# Shaping an antibody against a bacterial ABM domain-containing protein

The target is a bacterial ABM domain-containing protein with this sequence: MVTHLHVGFKIKNYEQWKQGYDASAKLRKASGEISFQVFRNVDDPNTVTVLSAQKSAEKVQAFLDSPDLKARMKAAGIIEMGRMLIMEQMDSGTH

The starting antibody Fv, numbered sequentially along each chain, is: VH: QVQLVQSGAEVKKPGASVKVSCETSGYSFLVRPISWVRQAPGHGLEWMGWILAVMDTTNYAQKLQGRVTMTTDTSTSTAYMELRSLRSDDTAVYYCARGLYNFEPAKYWGQGTLVTVSS VL: DIQMTQSPSSVSASVGDRVTITCRASQGISNGLAWFQHKPGKAPKLLIYAASSLQSGVPSRFSGSGSGTDFTLTISSLQPEDFATYYCQQTYTRRYTFGQGTRLEIK

In silico complex, binder last:
Amino acid sequence: MVTHLHVGFKIKNYEQWKQGYDASAKLRKASGEISFQVFRNVDDPNTVTVLSAQKSAEKVQAFLDSPDLKARMKAAGIIEMGRMLIMEQMDSGTH
Amino acid sequence: QVQLVQSGAEVKKPGASVKVSCETSGYSFLVRPISWVRQAPGHGLEWMGWILAVMDTTNYAQKLQGRVTMTTDTSTSTAYMELRSLRSDDTAVYYCARGLYNFEPAKYWGQGTLVTVSS
Amino acid sequence: DIQMTQSPSSVSASVGDRVTITCRASQGISNGLAWFQHKPGKAPKLLIYAASSLQSGVPSRFSGSGSGTDFTLTISSLQPEDFATYYCQQTYTRRYTFGQGTRLEIK
């Protein structure tokens, strides 16, 4: 079952964060990431939200337990981690 | 499957420090805050603070600022709470606790650690 | 910091009674409110999260309601094992706060 990870960050610099985020793409794919969406807060552009589709909740937990996660987040210039949710998608659509 | 196991009871004199450990098992140590909560005899629950290991971010209760330090050791998945300049009214049972997500109430609790501060 | 005020401070009730405990926040906290049960010698037990969501394994006689500043815990039919002290807690802000507690004594 596809699982979604919602996580927010307060960051020092978007370009620094995005470079680190892009550099992790292979690792995220190997850990089960199917797709991702990156959002910047319009009123506070140093607040970023990531919505990530994952192959399973189990794979999300394994990624979150990765031993190098702390070092990667620090190097990306993350100041604060906001609310993180592991969610099941109940509906989607387009109009 | 998430377990929190705390260090044993301590007896301290006023002015000393105490450091309580909380070894966690299960997953998500890095990304889920560990809170510390205490209860003095005859008093209610008091939230002391939390620490988020992945960021080394702490938030302490206002009245404890300057006296409390929370740390983690990620290699052993252990959280620590140190309270300095102990007073007799710091006598309490100290709990570590963890929710499922940040900014969530704690579902998982340690067994508690009695700290007694007496002359 | 947000202050949480519980009412009443204590209540005596009989098995089978309906018991209501209230919690008031000093400012709006949306649904960022939880209820805990605490018995001597045991760790606190989470009953209700997000104001009204029943935690897994908690009997359905427990329910929560409210949003914003005014919240209620209800026990629809009091059981002997419900003798405890009950706490509300907000986690809406980064510095969590407990209410002062409500002692429930079975008469």

All structures and changes in binding here are computational predictions, and none has been checked by measurement.

## 1. Heavy Y27L/L30F

In CDR-H1, heavy Y27 rests against target Q61, and heavy L30 against target L69. What happens when one loses a ring and the other gains one?

The pair is predicted to be severely damaging. No reliable complex emerges, so there are no new contacts to inspect and neither mutation can be singled out.

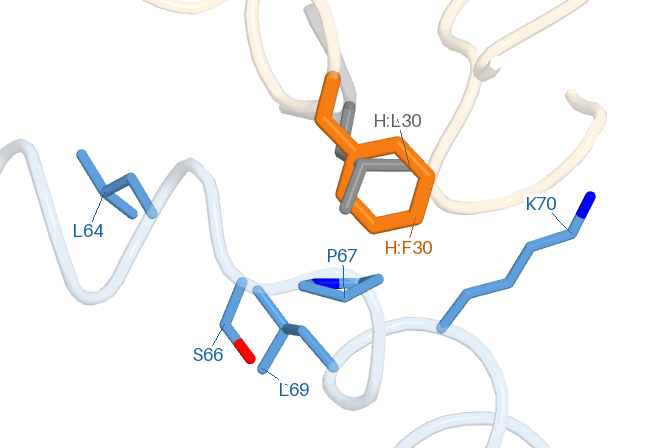
Heavy L30F near target L64, L69 and K70, with the old side chain gray, the new one orange and target residues blue. Throughout, dashed lines are the polar contacts of just the one model drawn; the text counts only contacts that most of the models share.

## 2. Heavy F29Y/Y101W/E104D

Heavy Y101, in CDR-H3, covers target M84, L85 and I86 and hydrogen-bonds to the I86 backbone. Heavy F29 and E104 only graze target D65 and R83, respectively. How do related side chains fare?

They are predicted to be tolerated, and the parent stays. Heavy W101 loses the hydrogen bond but touches target Q61, M84 and I86, while heavy N102 gains contact with target M84. Gains and losses may roughly cancel.

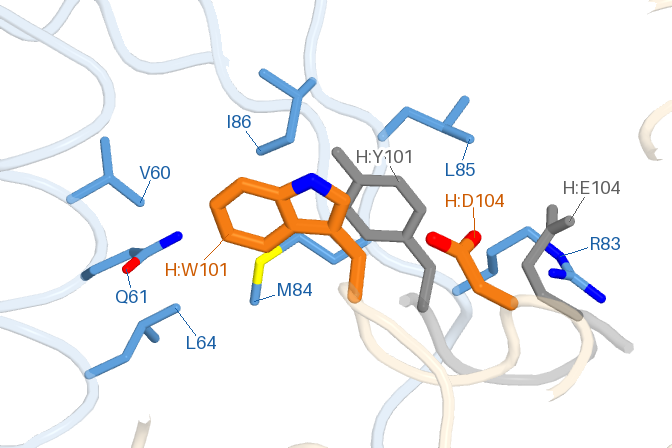
Heavy Y101W/E104D with target Q61, R83, M84 and I86.

## 3. Heavy V31P/Y101W

Heavy V31 nestles among target L64, M81 and M84. What does proline do there, alongside tryptophan at heavy 101?

Computed binding goes down sharply, with no trustworthy pose. Because Y101W was tolerated in round 2, suspicion falls on proline, which could distort CDR-H1 at a hydrophobic contact.

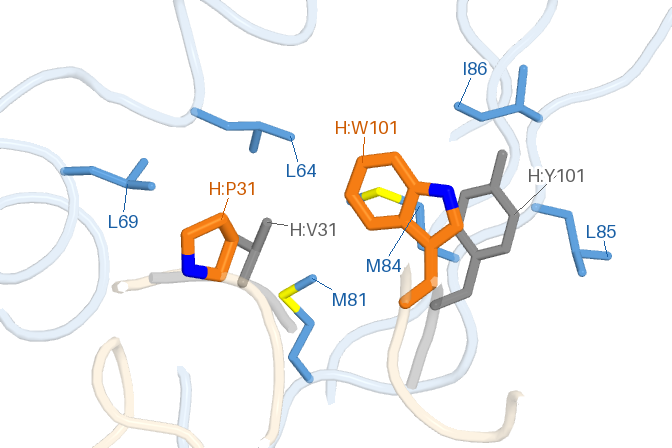
Heavy V31P/Y101W beside target L64, M81, M84 and I86.

## 4. Heavy L30V/V54I

Heavy L30 and V54, the latter in CDR-H2, both touch target L69, and V54 also meets target K70 and M73. Can one shrink while the other grows?

This exchange is predicted to be very damaging, and the binding position becomes uncertain. Hydrophobicity is preserved, so shape probably matters against this helix.

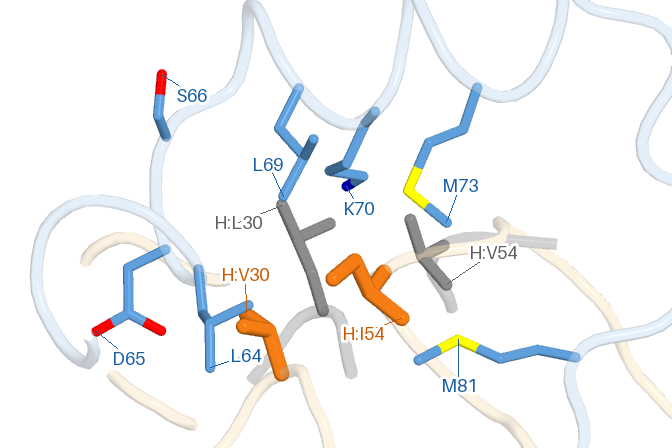
Heavy L30V/V54I facing target L69, K70 and M73.

## 5. Heavy L52Y/T57S/Y101F

In CDR-H2, heavy L52 leans on target M81 and heavy T57 brushes target I79. What follows from changing both and removing the hydroxyl of heavy Y101?

Computed binding goes down, and no dependable pose remains. Phenylalanine cannot make the bond to target I86, but neither did the tolerated tryptophan, so the CDR-H2 mutations may contribute.

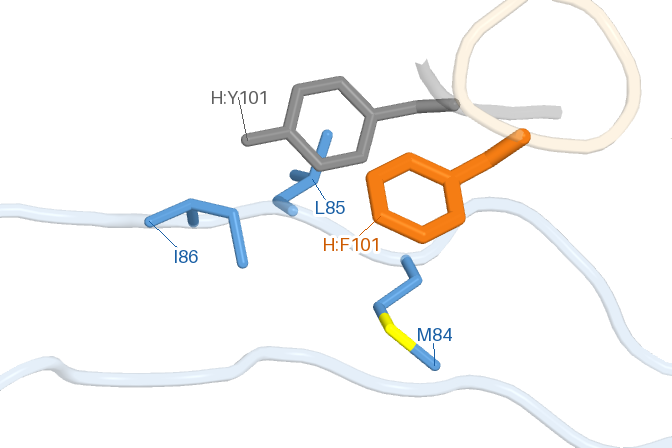
Heavy Y101F next to target M84, L85 and I86.

## 6. Heavy L30V/V54A

Return to the heavy pair touching target L69. What if both side chains shrink?

The combination is predicted to be damaging, though less so than round 4, and again the pose is unresolved. Alongside heavy V30, trimming heavy 54 seems less costly than enlarging it.

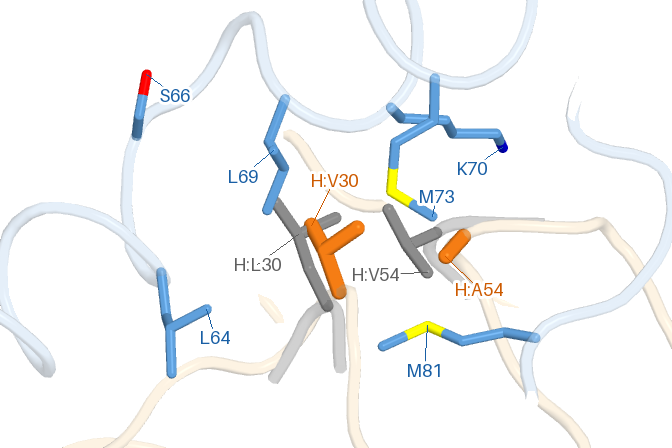
Heavy L30V/V54A near target L69, K70 and M73.

## 7. Heavy V31I/L52P

Heavy V31 and L52 both contact target M81. How does that methionine take to isoleucine and proline?

Computed binding goes far down, leaving no credible complex. Crowding at heavy 31 or a strained CDR-H2 backbone could each explain it.

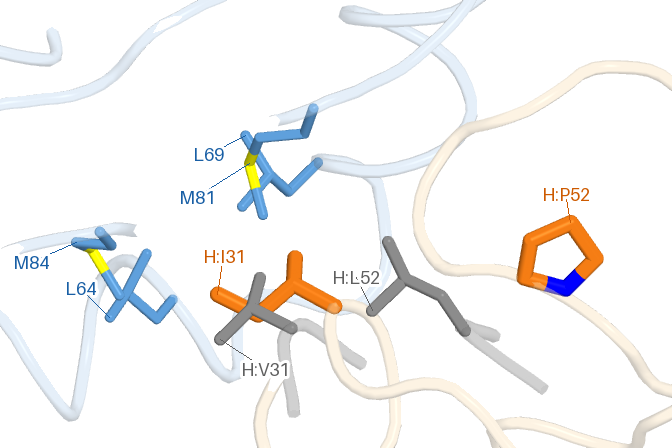
Heavy V31I/L52P around target L64, M81 and M84.

## 8. Heavy L30Y/M55W

Heavy L30 touches target L69, while heavy M55 lies across target M73, I78 and I79. Do aromatic rings suit these nonpolar surfaces?

The mutations are predicted to be strongly damaging. Without a settled pose, excess bulk is only a plausible explanation.

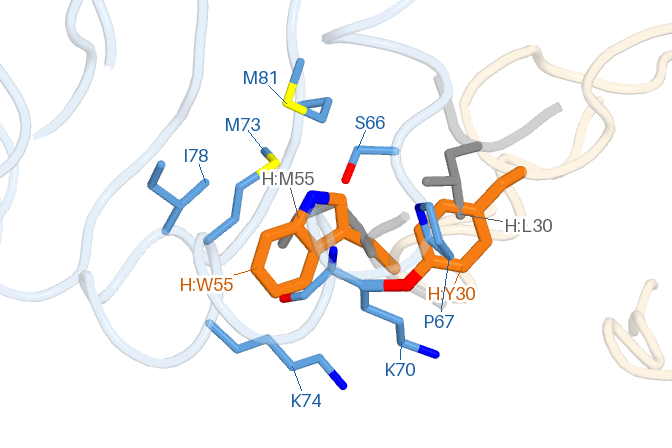
Heavy L30Y/M55W with target K70, M73, I78 and M81.

## 9. Heavy M55F/K107A

What about a smaller ring at heavy 55, on that same patch, plus alanine for heavy K107, which has no lasting target contact?

Computed binding again goes down steeply, with no reliable pose. Both rings tried at heavy 55 accompany large losses, hinting that the site needs a slimmer side chain.

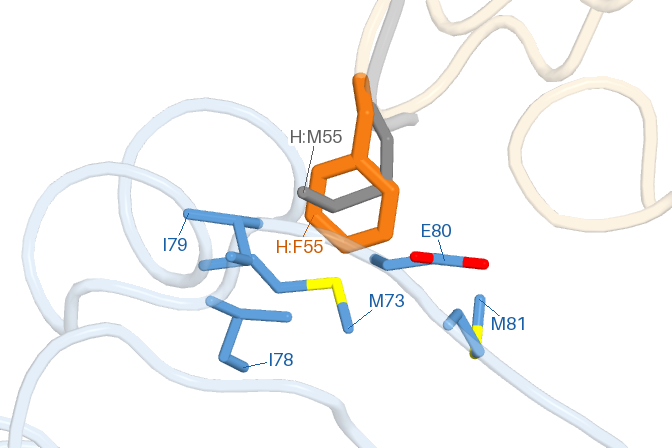
Heavy M55F beside target M73, I78 and I79.

## 10. Heavy S28G, light G32Y

Heavy S28 hydrogen-bonds to target Q61 and, through its backbone, to target D65. Light G32, in CDR-L1, makes no regular contact. What comes of removing one side chain and adding another?

The pair is predicted to be advantageous and becomes the parent. Heavy G28 keeps only the backbone bond, while light Y32 now lies against target R83. Aromatic rings suit arginine's flat, charged end, and glycine may relax CDR-H1, but their contributions are not separated.

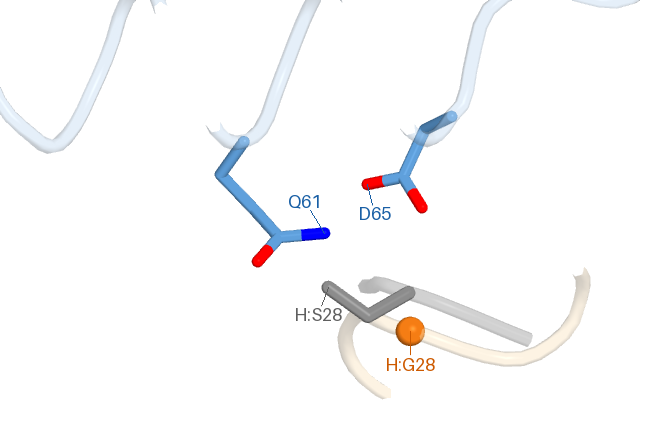
Heavy S28G near target Q61 and D65.

## 11. Heavy F103Y/K107A

In CDR-H3, heavy F103 sits against target G82, and heavy K107 remains out of contact. What do an added hydroxyl and a removed charge achieve?

Computed binding goes up, and both mutations are carried forward. Neither new residue contacts the target consistently. Instead, heavy Y101 bonds to target Q61, heavy N102 moves its backbone partner from target G82 to I86, and light R94 loses its salt bridge to target E80. These shifts do not clearly explain the gain. K107A's presence here also points toward M55F as the problem in round 9.

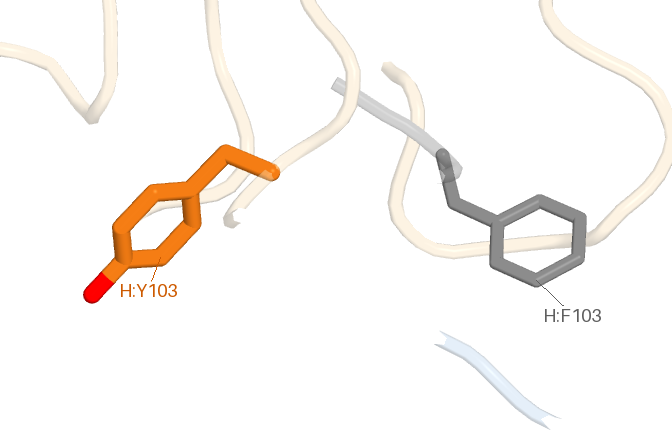
Heavy F103Y, with the old binder laid onto the new pose and no target residue close enough to draw.

## 12. Heavy M55L/L100E/Y101L

Heavy M55 covers target M73, I78 and I79, and heavy L100 has no stable contact. Heavy Y101 bonds to target Q61 and touches target M84 and I86. What happens when all three change?

Together they are predicted to be advantageous, giving a new parent. Heavy L55 meets target M73, I78 and E80, E100 stays out of contact, and L101 only skims target M84 and I86. Heavy R32 now bonds to target Q61, and heavy N102 returns to target G82 and touches R83. The smaller residue at heavy 101 may let its neighbors settle, though no mutation is isolated.

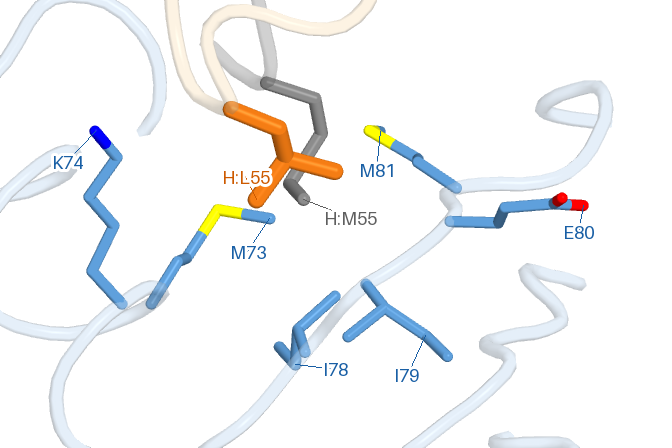
Heavy M55L among target M73, I78 and E80.

## 13. Heavy L55W/Y103W

In this parent, heavy Y103 lies along target M81, G82 and R83, hydrogen-bonding to the M81 backbone and, through its own backbone, to R83. Heavy L55 touches target M73, I78 and E80. Can these positions take tryptophan?

The predicted damage is large, and no convincing pose survives. This fits the earlier trouble with rings at heavy 55, although W103 also lacks tyrosine's hydroxyl.

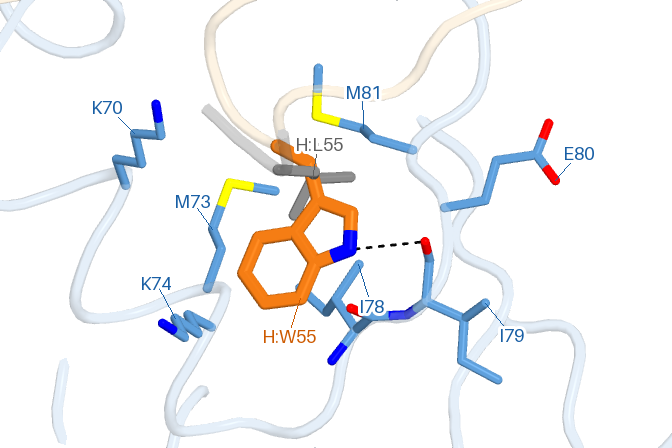
Heavy L55W near target M73, I78 and E80.

## 14. Heavy G28S/L55I, light R94K

Heavy G28 offers target D65 a backbone bond, heavy L55 holds its hydrophobic patch, and light R94, in CDR-L3, grazes target M81 and G82. How much do three modest substitutions matter?

Computed binding goes down greatly. Yet heavy S28 bonds to target D65, heavy I55 adds contacts with target M81 and K74, and light K94 forms a salt bridge with target E80. Heavy N102, however, loses its hold on target R83 and M84, which may outweigh those additions.

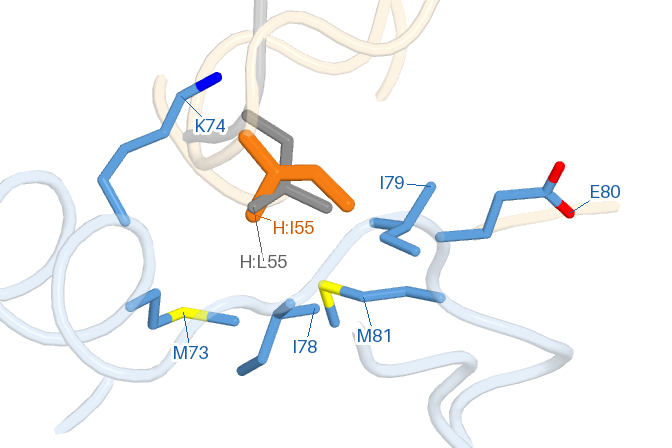
Heavy L55I with target M73, K74, I78, E80 and M81.

## 15. Heavy F29V, light R94E

Heavy F29 only brushes target D65, as light R94 does target M81 and G82. What follows from shrinking the first and reversing the charge of the second?

The pair is predicted to be highly damaging. Heavy V29 still grazes the target and light E94 loses touch, while the bonds from heavy R32 to target Q61 and heavy Y103 to target M81 disappear. Phenylalanine may support CDR-H1 from within, and glutamate may be repelled by target E80.

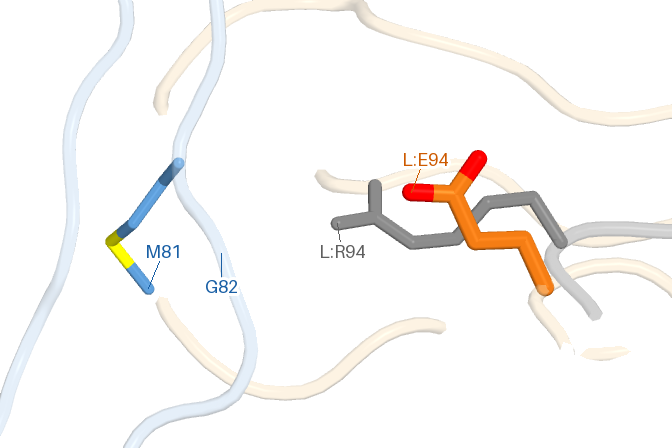
Heavy-chain F29V's partner mutation, light R94E, near target M81 and G82.

## 16. Heavy L101Y, light Y32G

Heavy L101 skims target M84 and I86, and light Y32 rests on target R83. What if both revert to their starting residues?

Computed binding goes down. Heavy Y101 contacts target I86 and heavy E104 gains a salt bridge to target R83, but light G32 touches nothing consistently. Heavy R32 and N102 also lose the contacts gained in round 12, consistent with tyrosine at heavy 101 displacing them.

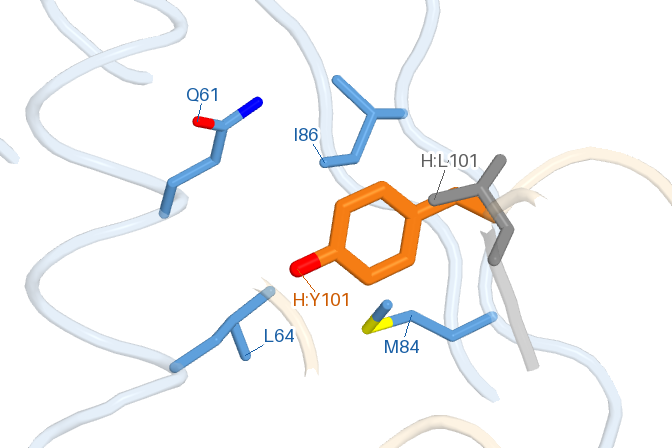
Heavy L101Y beside target Q61, M84 and I86.

## 17. Heavy G28S/Y103F, light Y32G

These positions engage target D65, the M81–R83 stretch and R83, respectively. What does restoring their original residues do?

The reversal is predicted to be severely damaging. Heavy S28 only grazes target Q61 and D65, heavy F103 loses target M81, and light G32 leaves target R83. The missing hydroxyl plausibly explains the lost bond to M81, but the reversions share the blame.

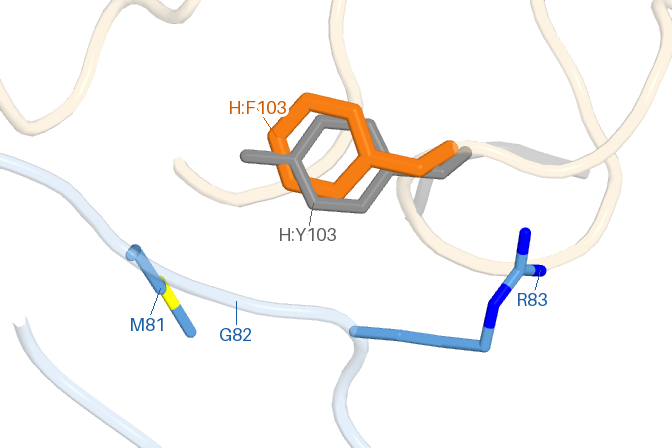
Heavy Y103F along target M81, G82 and R83.

## 18. Heavy L52Q/V54L

Heavy L52 now just brushes target M81, while heavy V54 meets target L69, K70 and M73. How do a polar residue and a longer hydrophobic one compare?

Computed binding goes down. Both keep their partners, but heavy L55 loses target M73 and heavy N102 loses side-by-side contact with target M84. Leucine at heavy 54 may nudge its neighbor away.

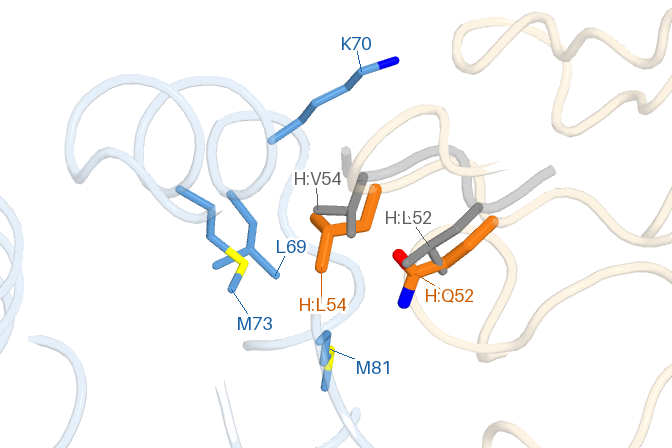
Heavy L52Q/V54L near target L69, K70, M73 and M81.

## The resulting design

The best design is the parent from round 12, carrying heavy S28G/M55L/L100E/Y101L/F103Y/K107A and light G32Y. Its modelled interface is confident, and its predicted binding is far better than at the start.

Its sequence is: VH: QVQLVQSGAEVKKPGASVKVSCETSGYGFLVRPISWVRQAPGHGLEWMGWILAVLDTTNYAQKLQGRVTMTTDTSTSTAYMELRSLRSDDTAVYYCARGELNYEPAAYWGQGTLVTVSS VL: DIQMTQSPSSVSASVGDRVTITCRASQGISNYLAWFQHKPGKAPKLLIYAASSLQSGVPSRFSGSGSGTDFTLTISSLQPEDFATYYCQQTYTRRYTFGQGTRLEIK

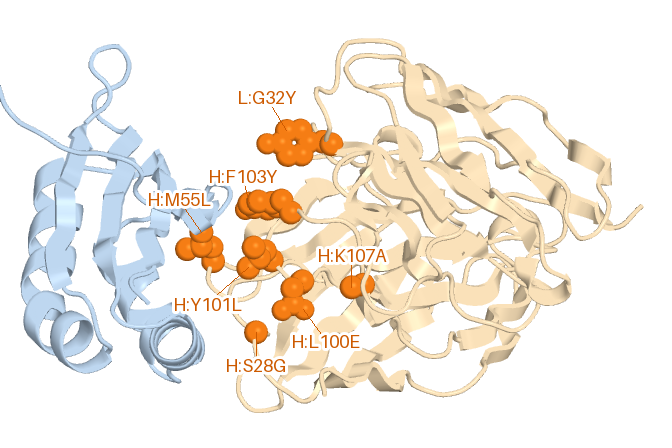
The final complex, with the target pale blue, the binder pale orange and side chains that differ from the start shown as orange spheres.

## What this target wants

Against the target's helical surface and adjoining M81, the predictions favor closely fitted aliphatic side chains: heavy L30 on target L69, V31 on L64 and M81, V54 on L69, K70 and M73, and L55 on M73 and I78. Polar contacts surround them, with heavy R32 bonding to target Q61, the heavy G28 backbone to target D65, and heavy D56 pairing with target K70 and K74.

Along target M81–M84, they favor backbone hydrogen bonds from heavy N102 and Y103, a modest side chain at heavy 101, and light Y32 against target R83.

They disfavor rings at heavy 55, resizing heavy 30 or 54, proline at heavy 31 or 52, and replacing light R94. Since mutations always came in groups, these preferences are inferences. An added contact or salt bridge is not enough in itself: the favored designs fit the helices while keeping CDR-H3 engaged.